Biochemist: An arginine on one of the target's loops meets three residues of our nanobody's CDR3. The target is an HNH nuclease domain-containing protein from a marine sediment metagenome, with this sequence: MLSLNSLSLDYMWENVSRGDPDECWEWLGERHKSGHGRLKAVNHAGKEIYLSAHRVIWGLVNGREGIKRKTLHHECENPPCCNLRHLQPMTKAAHVDLHRPKEGDNE

The starting nanobody, numbered sequentially rather than by an antibody scheme, is: QVQLQESGGGLVQAGGSLRLSCVASGRDYSLDEAVWFRQAPGKERKFVAAIARDRIKYAESVKGRFTISRDNAKNTVHLQMNSLKPEDTAVYYCHSYDYDTQENYWGKGTQVTVSS

Predicted starting complex, target first:
Amino acid sequence: MLSLNSLSLDYMWENVSRGDPDECWEWLGERHKSGHGRLKAVNHAGKEIYLSAHRVIWGLVNGREGIKRKTLHHECENPPCCNLRHLQPMTKAAHVDLHRPKEGDNE
Amino acid sequence: QVQLQESGGGLVQAGGSLRLSCVASGRDYSLDEAVWFRQAPGKERKFVAAIARDRIKYAESVKGRFTISRDNAKNTVHLQMNSLKPEDTAVYYCHSYDYDTQENYWGKGTQVTVSS
Repeated sequence: MLSLNSLSLDYMWENVSRGDPDECWEWLGERHKSGHGRLKAVNHAGKEIYLSAHRVIWGLVNGREGIKRKTLHHECENPPCCNLRHLQPMTKAAHVDLHRPKEGDNE
Repeated sequence: QVQLQESGGGLVQAGGSLRLSCVASGRDYSLDEAVWFRQAPGKERKFVAAIARDRIKYAESVKGRFTISRDNAKNTVHLQMNSLKPEDTAVYYCHSYDYDTQENYWGKGTQVTVSS
């Protein structure tokens, strides 16, 4: 079981099949039913939680403030992709207006 | 339902070799994509090797020593482990994601112990 304090970019990239900059970089571990990469971790209170792999990687590279309360949209439409060049933060309001009720079905 | 079963673990001296196998059984499921992970006591589960479509990938710690392969006729994925070191001691797990049912399959693991 991975603690939140043990999350590092090096660890995350060990679990991603990275190739050319323009291709999808697929998560190699467990997947959510929606197809997104997921991992189980333990928070500071000792509780097991599930995290989205692409959101973890984004936060480690760019900081989490940019995706707080936002959907991280896959422009490639390949859910396990963790290539940040294929991801776009967008507000849930904008996403709901555009793709209703897409987010409710997947998460 | 689909079940993954690892085999081939055991006790071996450093420098030795083991060959792990992962077999899918239950309903008709082709083990086209498989990932080996390992977990040492008190440590996180870590990626070891993957075979997916036409791609093979290894963790840096095992490159040149481990070889992943697939036997299509037997619906089996193998992990050949050579030049084993004490730090390779772990429970080894096989994982596969079923694109049709959107389910994760895990084996129960096989213990590998490398003595110095």

Structural biologist: That arginine is R31. The structures and binding effects we discuss all come from computer predictions, not measurements. The binder's Y97 and Y99 lie against R31, and N104 hydrogen-bonds to its backbone. In the framework, W106 hydrogen-bonds to the target's E30, F47 rests on E14 and L28, and E44 touches L2.

Biochemist: The first candidate is H95M+Y97W+Y99D+Q102K, all in CDR3. H95 grazes the target's L28, G29 and E30, both tyrosines contact R31, Y99 with a hydrogen bond, and Q102 leans on K33. Is binding lost?

Structural biologist: No, the model predicts a gain, making this the incumbent, our best design so far. M95 settles against the target's G29, W97 covers R31, K102 stays beside K33, and D99 has no lasting contact. The binder's A50 and K57 also pick up L28 and V16. Tryptophan's broader ring may suit arginine's flat, charged group, but the four substitutions share the credit.

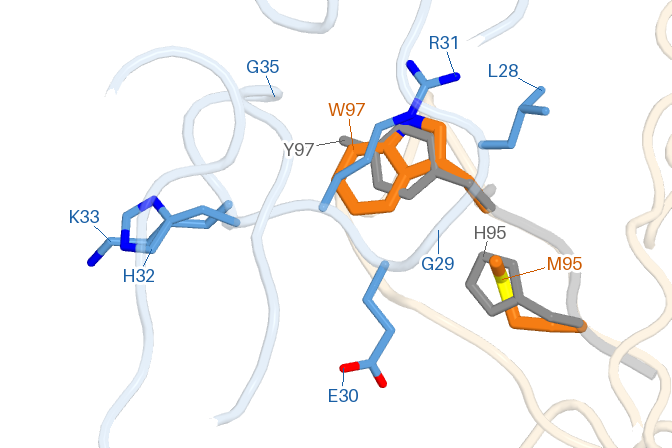
Y97W and H95M near the target's G29 and R31, with old side chains gray, new ones orange and target residues blue. These views use one predicted model apiece and draw its polar contacts as dashes; the description keeps to bonds found in a majority of the models.

Biochemist: A59, in CDR2, only brushes the target's E14, while N104 touches E30 and bonds to the R31 backbone. Is A59I+N104S a weaker or stronger partner?

Structural biologist: Much weaker, the prediction suggests, with no dependable arrangement of the complex. Serine may be too short for asparagine's hydrogen bond, or isoleucine too bulky.

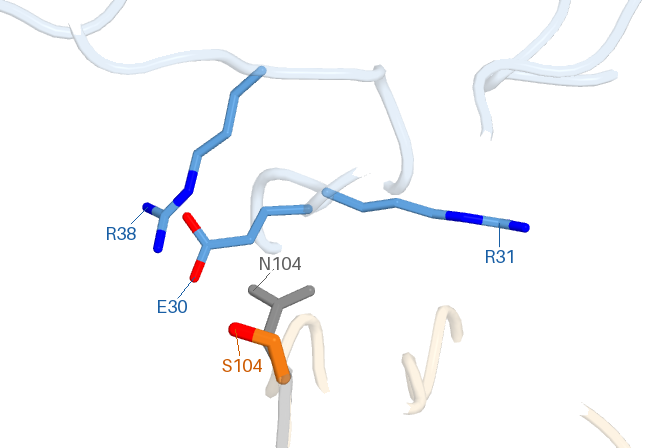
N104S laid onto the incumbent's pose, beside the target's E30, R31 and R38.

Biochemist: Tell me if A50I+A59V+W97Y+N104D compromises binding. These positions touch the target's L28, E14 (faintly), R31, and E30 plus R31, respectively.

Structural biologist: Yes, predicted binding suffers badly, and the binder's placement becomes uncertain. Aspartate lacks asparagine's hydrogen-bond donor and would put a negative charge beside E30, though the other substitutions could contribute.

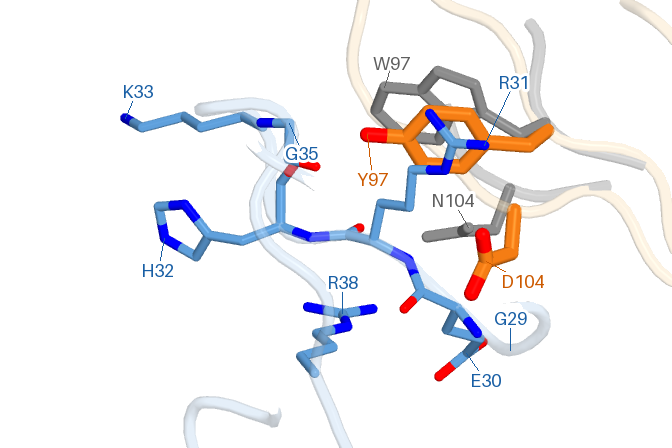
W97Y and N104D on the incumbent's pose, near the target's E30 and R31.

Biochemist: A59L+W97S alters the slight contact with E14 and the ring over the target's R31. Do we lose binding?

Structural biologist: Yes, it declines steeply in the model, which finds no convincing complex. Serine offers almost none of tryptophan's surface, though leucine may also be at fault.

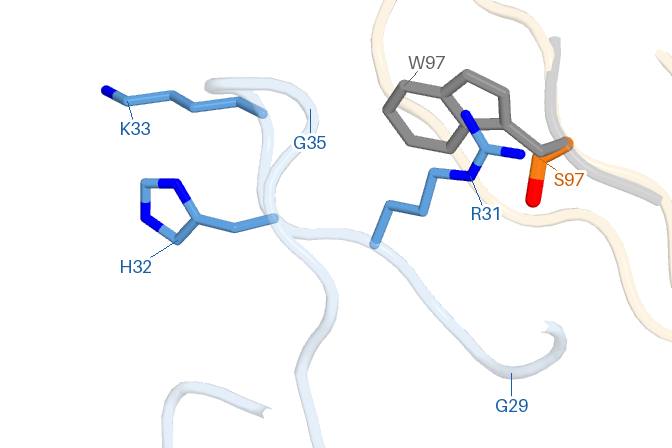
W97S on the incumbent's pose, with the target's R31 and G35.

Biochemist: W97Q+N104R replaces one residue lying on the target's R31 and another bonded to its backbone. Weaker or stronger?

Structural biologist: Far weaker by prediction, with no trustworthy pose. Losing the ring and putting a long, positive side chain near R31 could each do harm.

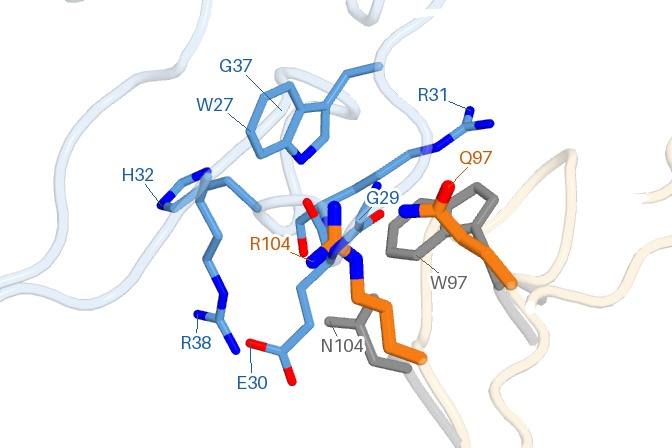
N104R and W97Q overlaid on the incumbent's pose, near the target's E30, R31 and R38.

Biochemist: Tell me whether K102R+N104S compromises binding. K102 sits against the target's K33, and N104 against E30 and R31.

Structural biologist: It does, severely, according to the model, which cannot place the binder reliably. K102R preserves charge, and N104S has already appeared in one setback, so I suspect the serine.

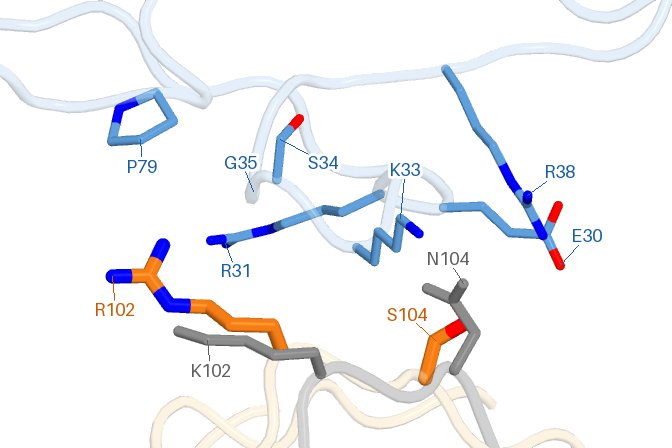
N104S and K102R on the incumbent's pose, by the target's E30, R31 and K33.

Biochemist: A34V+T101R changes one residue in CDR1 and one in CDR3, neither in regular contact with the target. Is any binding lost?

Structural biologist: No, predicted binding improves, and this becomes the incumbent. Neither new side chain makes a steady contact, and the binder's F47 and A50 actually loosen from E14 and L28. The contacts don't explain this gain.

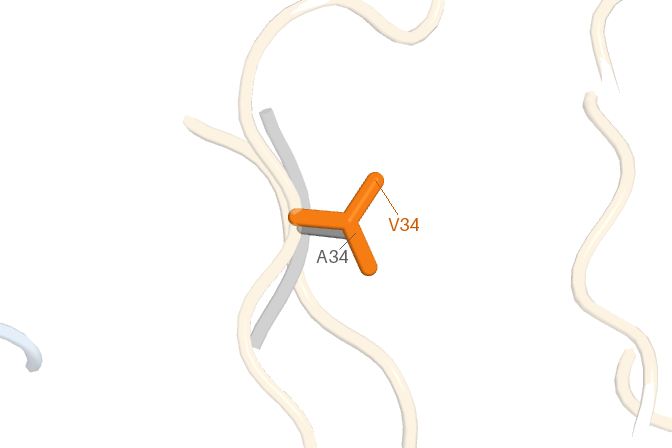
A34V, with no target residue close enough to draw.

Biochemist: A50 now just skims the target's L28, and N104 still engages E30 and R31. Is A50F+N104Y the weaker or stronger partner?

Structural biologist: Weaker by a wide margin, it appears from the prediction, and without a credible binding mode. Either ring could crowd a space that a smaller residue fits.

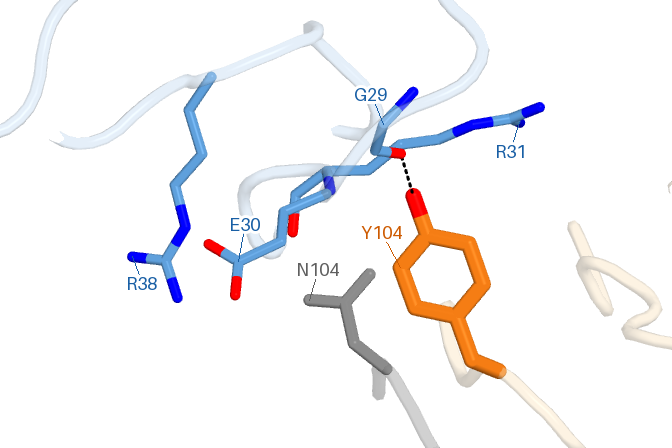
N104Y beside the target's E30, R31 and R38.

Biochemist: Tell me if R55Y+W97Q compromises binding. R55, in CDR2, lightly touches the target's S17 and E23, and W97 lies on R31.

Structural biologist: Yes, computed binding falls sharply, and no pose is convincing. Glutamine again removes the ring, while tyrosine gives up a positive charge near E23. Either might matter.

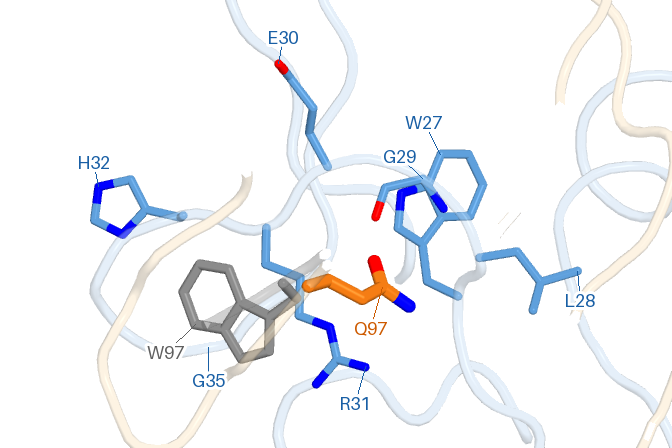
W97Q on the incumbent's pose, near the target's G29, R31 and G35.

Biochemist: M95 rests on the target's G29, and W97 on R31. Is binding lost with M95A+W97E?

Structural biologist: Yes, the predicted loss is large, and the pose is unresolved. Glutamate could in principle pair with R31, but that apparently doesn't make up for shrinking both side chains.

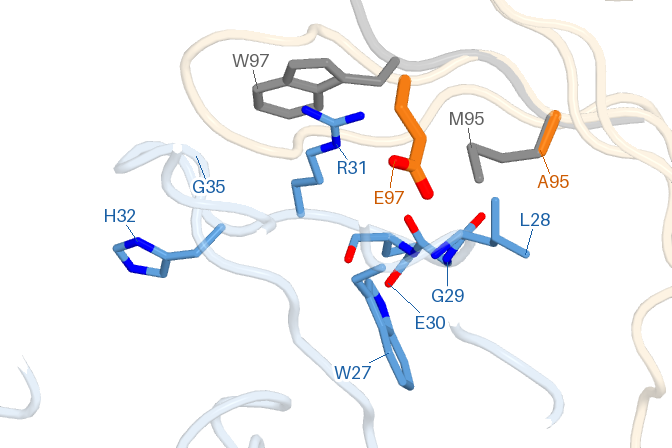
W97E and M95A on the incumbent's pose, facing the target's G29 and R31.

Biochemist: In this incumbent, CDR1's E33 forms a salt bridge with the target's R31, which W97 also contacts. Is E33H+W97D weaker or stronger?

Structural biologist: Considerably weaker in the model, again with no reliable complex. It removes the ring and the salt-bridging glutamate together, and an acid at 97 seems no replacement.

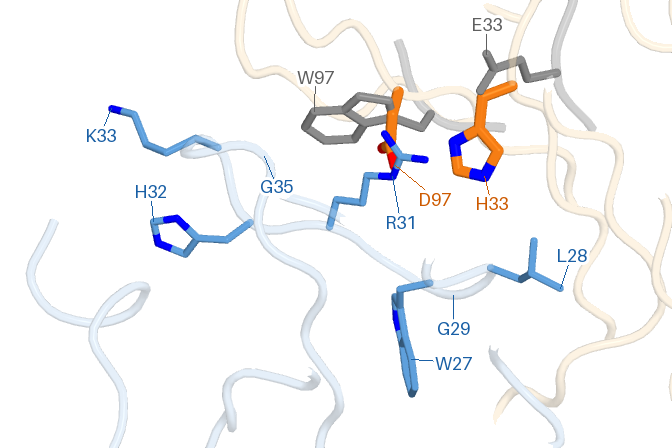
W97D and E33H near the target's R31.

Biochemist: R53, in CDR2, has no consistent target contact. Tell me if R53A compromises binding.

Structural biologist: No, predicted binding is intact, about level with the incumbent, which stays. Alanine makes no steady contact either, so this arginine seems to add little at this stage.

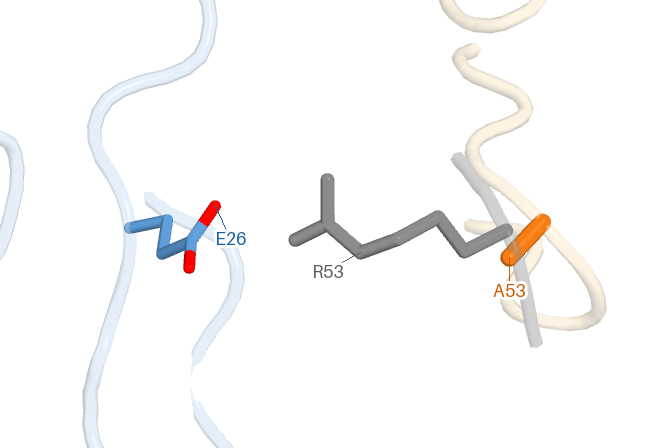
R53A near the target's E26.

Biochemist: Its neighbor A52 also lacks a steady contact. Is binding lost with A52V?

Structural biologist: No, it's predicted to increase, and we carry the valine forward. V52 reaches the target's L28, the binder's A50 regains that leucine, and R55 now hydrogen-bonds to the backbones of S17 and C24. This single substitution probably fills a hydrophobic gap and helps seat CDR2.

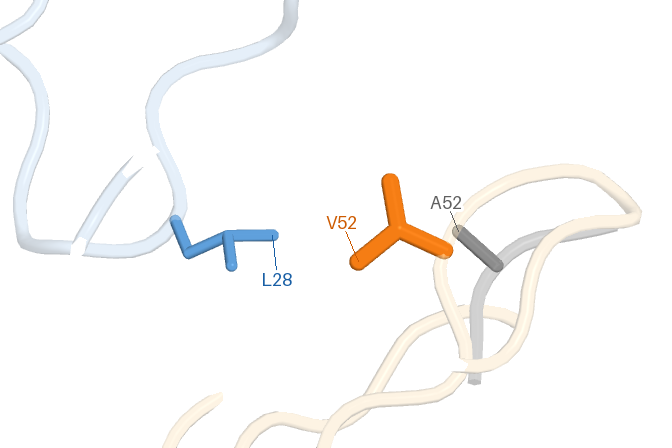
A52V beside the target's L28.

Biochemist: The binder's E33 no longer holds a steady contact, while M95 remains on the target's G29. Is E33D+M95L a weaker or stronger partner?

Structural biologist: Stronger, the model suggests, so it takes over as incumbent. L95 keeps the G29 contact, and D33 has no regular partner. The binder's V52 adds a contact with E26, and K57 bonds to the E14 backbone. Leucine may fit more snugly over the glycine, but I can't separate its effect from the aspartate's.

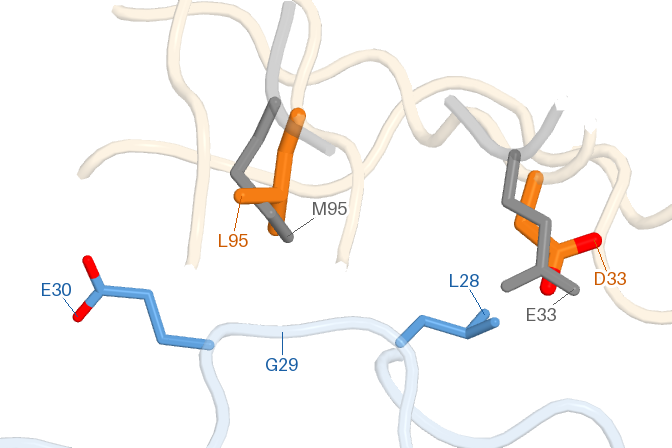
M95L and E33D with the target's L28, G29 and E30.

Biochemist: Tell me if V35F+R55L compromises binding. CDR1's V35 touches the target's L28. R55 now hydrogen-bonds to S17 and the C24 backbone and forms a salt bridge with E23.

Structural biologist: Yes, predicted binding is heavily compromised. F35 contacts L28 and G29, and L95 gains E30, but L55 merely grazes S17. The binder's A50 and V52 both lose L28, and V52 loses E26. Leucine cannot reproduce arginine's polar network, and the phenyl ring may push CDR2 away.

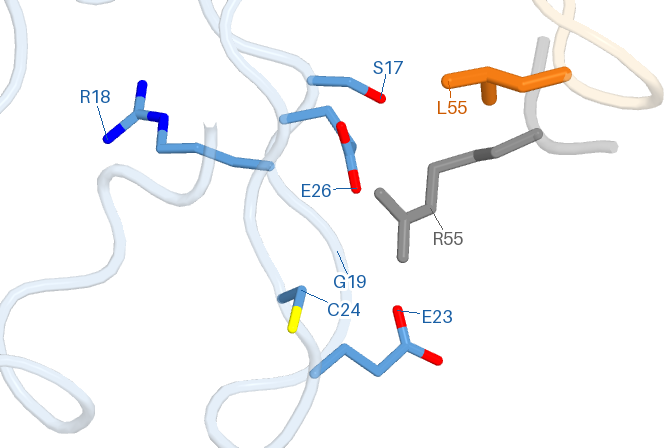
R55L among the target's S17, E23 and C24.

Biochemist: Consider V34A+V52L+R53G+W97Y. V34 has no steady contact, V52 touches the target's E26 and L28, R53 now forms a salt bridge with E26, and W97 spans R31 and G35. Is binding lost?

Structural biologist: Yes, the computed decline is large. Y97 keeps R31 but misses G35, L52 scarcely reaches L28, G53 loses E26, and A34 makes no steady contact. The binder's A50 leaves L28, and R55 loses its bonds to E23 and the S17 backbone, although K57 gains S17. Several supports seem to weaken together, so no single substitution takes the blame.

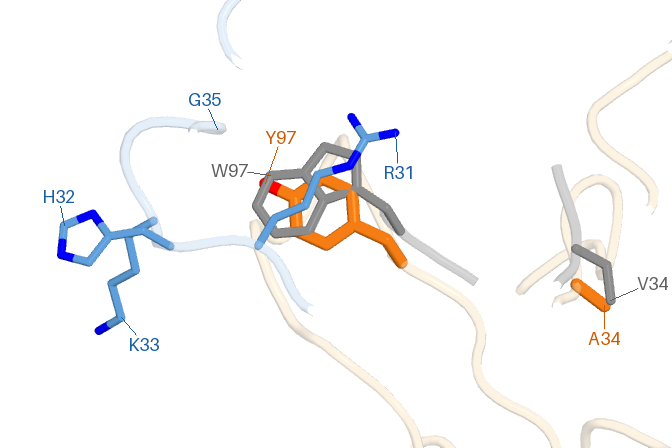
W97Y and V34A, with the target's R31 and G35.

Biochemist: Which design comes out best overall?

Structural biologist: The E33D+M95L candidate, which has a confidently modelled interface and is predicted to bind far better than the start. In total it carries E33D+A34V+A52V+H95L+Y97W+Y99D+T101R+Q102K: QVQLQESGGGLVQAGGSLRLSCVASGRDYSLDDVVWFRQAPGKERKFVAAIVRDRIKYAESVKGRFTISRDNAKNTVHLQMNSLKPEDTAVYYCLSWDDDRKENYWGKGTQVTVSS

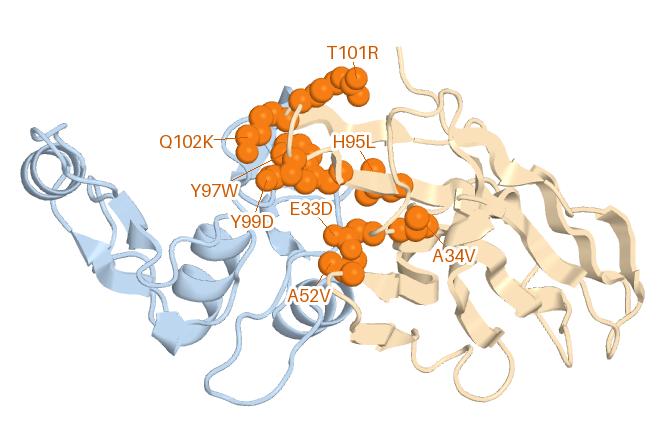
The final complex, with the target pale blue, the binder pale orange and side chains that differ from the start as orange spheres.

Biochemist: What does this target want from a binder?

Structural biologist: Along its loop from L28 to G35, the predictions favor tryptophan at binder position 97 over R31, leucine at 95 against G29, and asparagine at 104 bonding to the R31 backbone. The binder's W106 bonds to E30, and K102 lies against K33. The target's L28 suits compact hydrophobic partners, namely V35, A50 and V52, alongside the framework's F47.

On the polar side, they favor arginine at 55 for the target's S17, E23 and C24, and lysine at 57 for the backbones of W13, E14 and V16. The binder's R53 pairs with E26, though it was dispensable earlier, and E44 holds M1 and L2.

They argue against non-aromatic residues at 97, replacing N104 or R55, and adding bulk at 35, 50 or 59. Each of those changes came with other substitutions, however, so these cautions are inferences, less secure than the predicted benefit of valine at 52.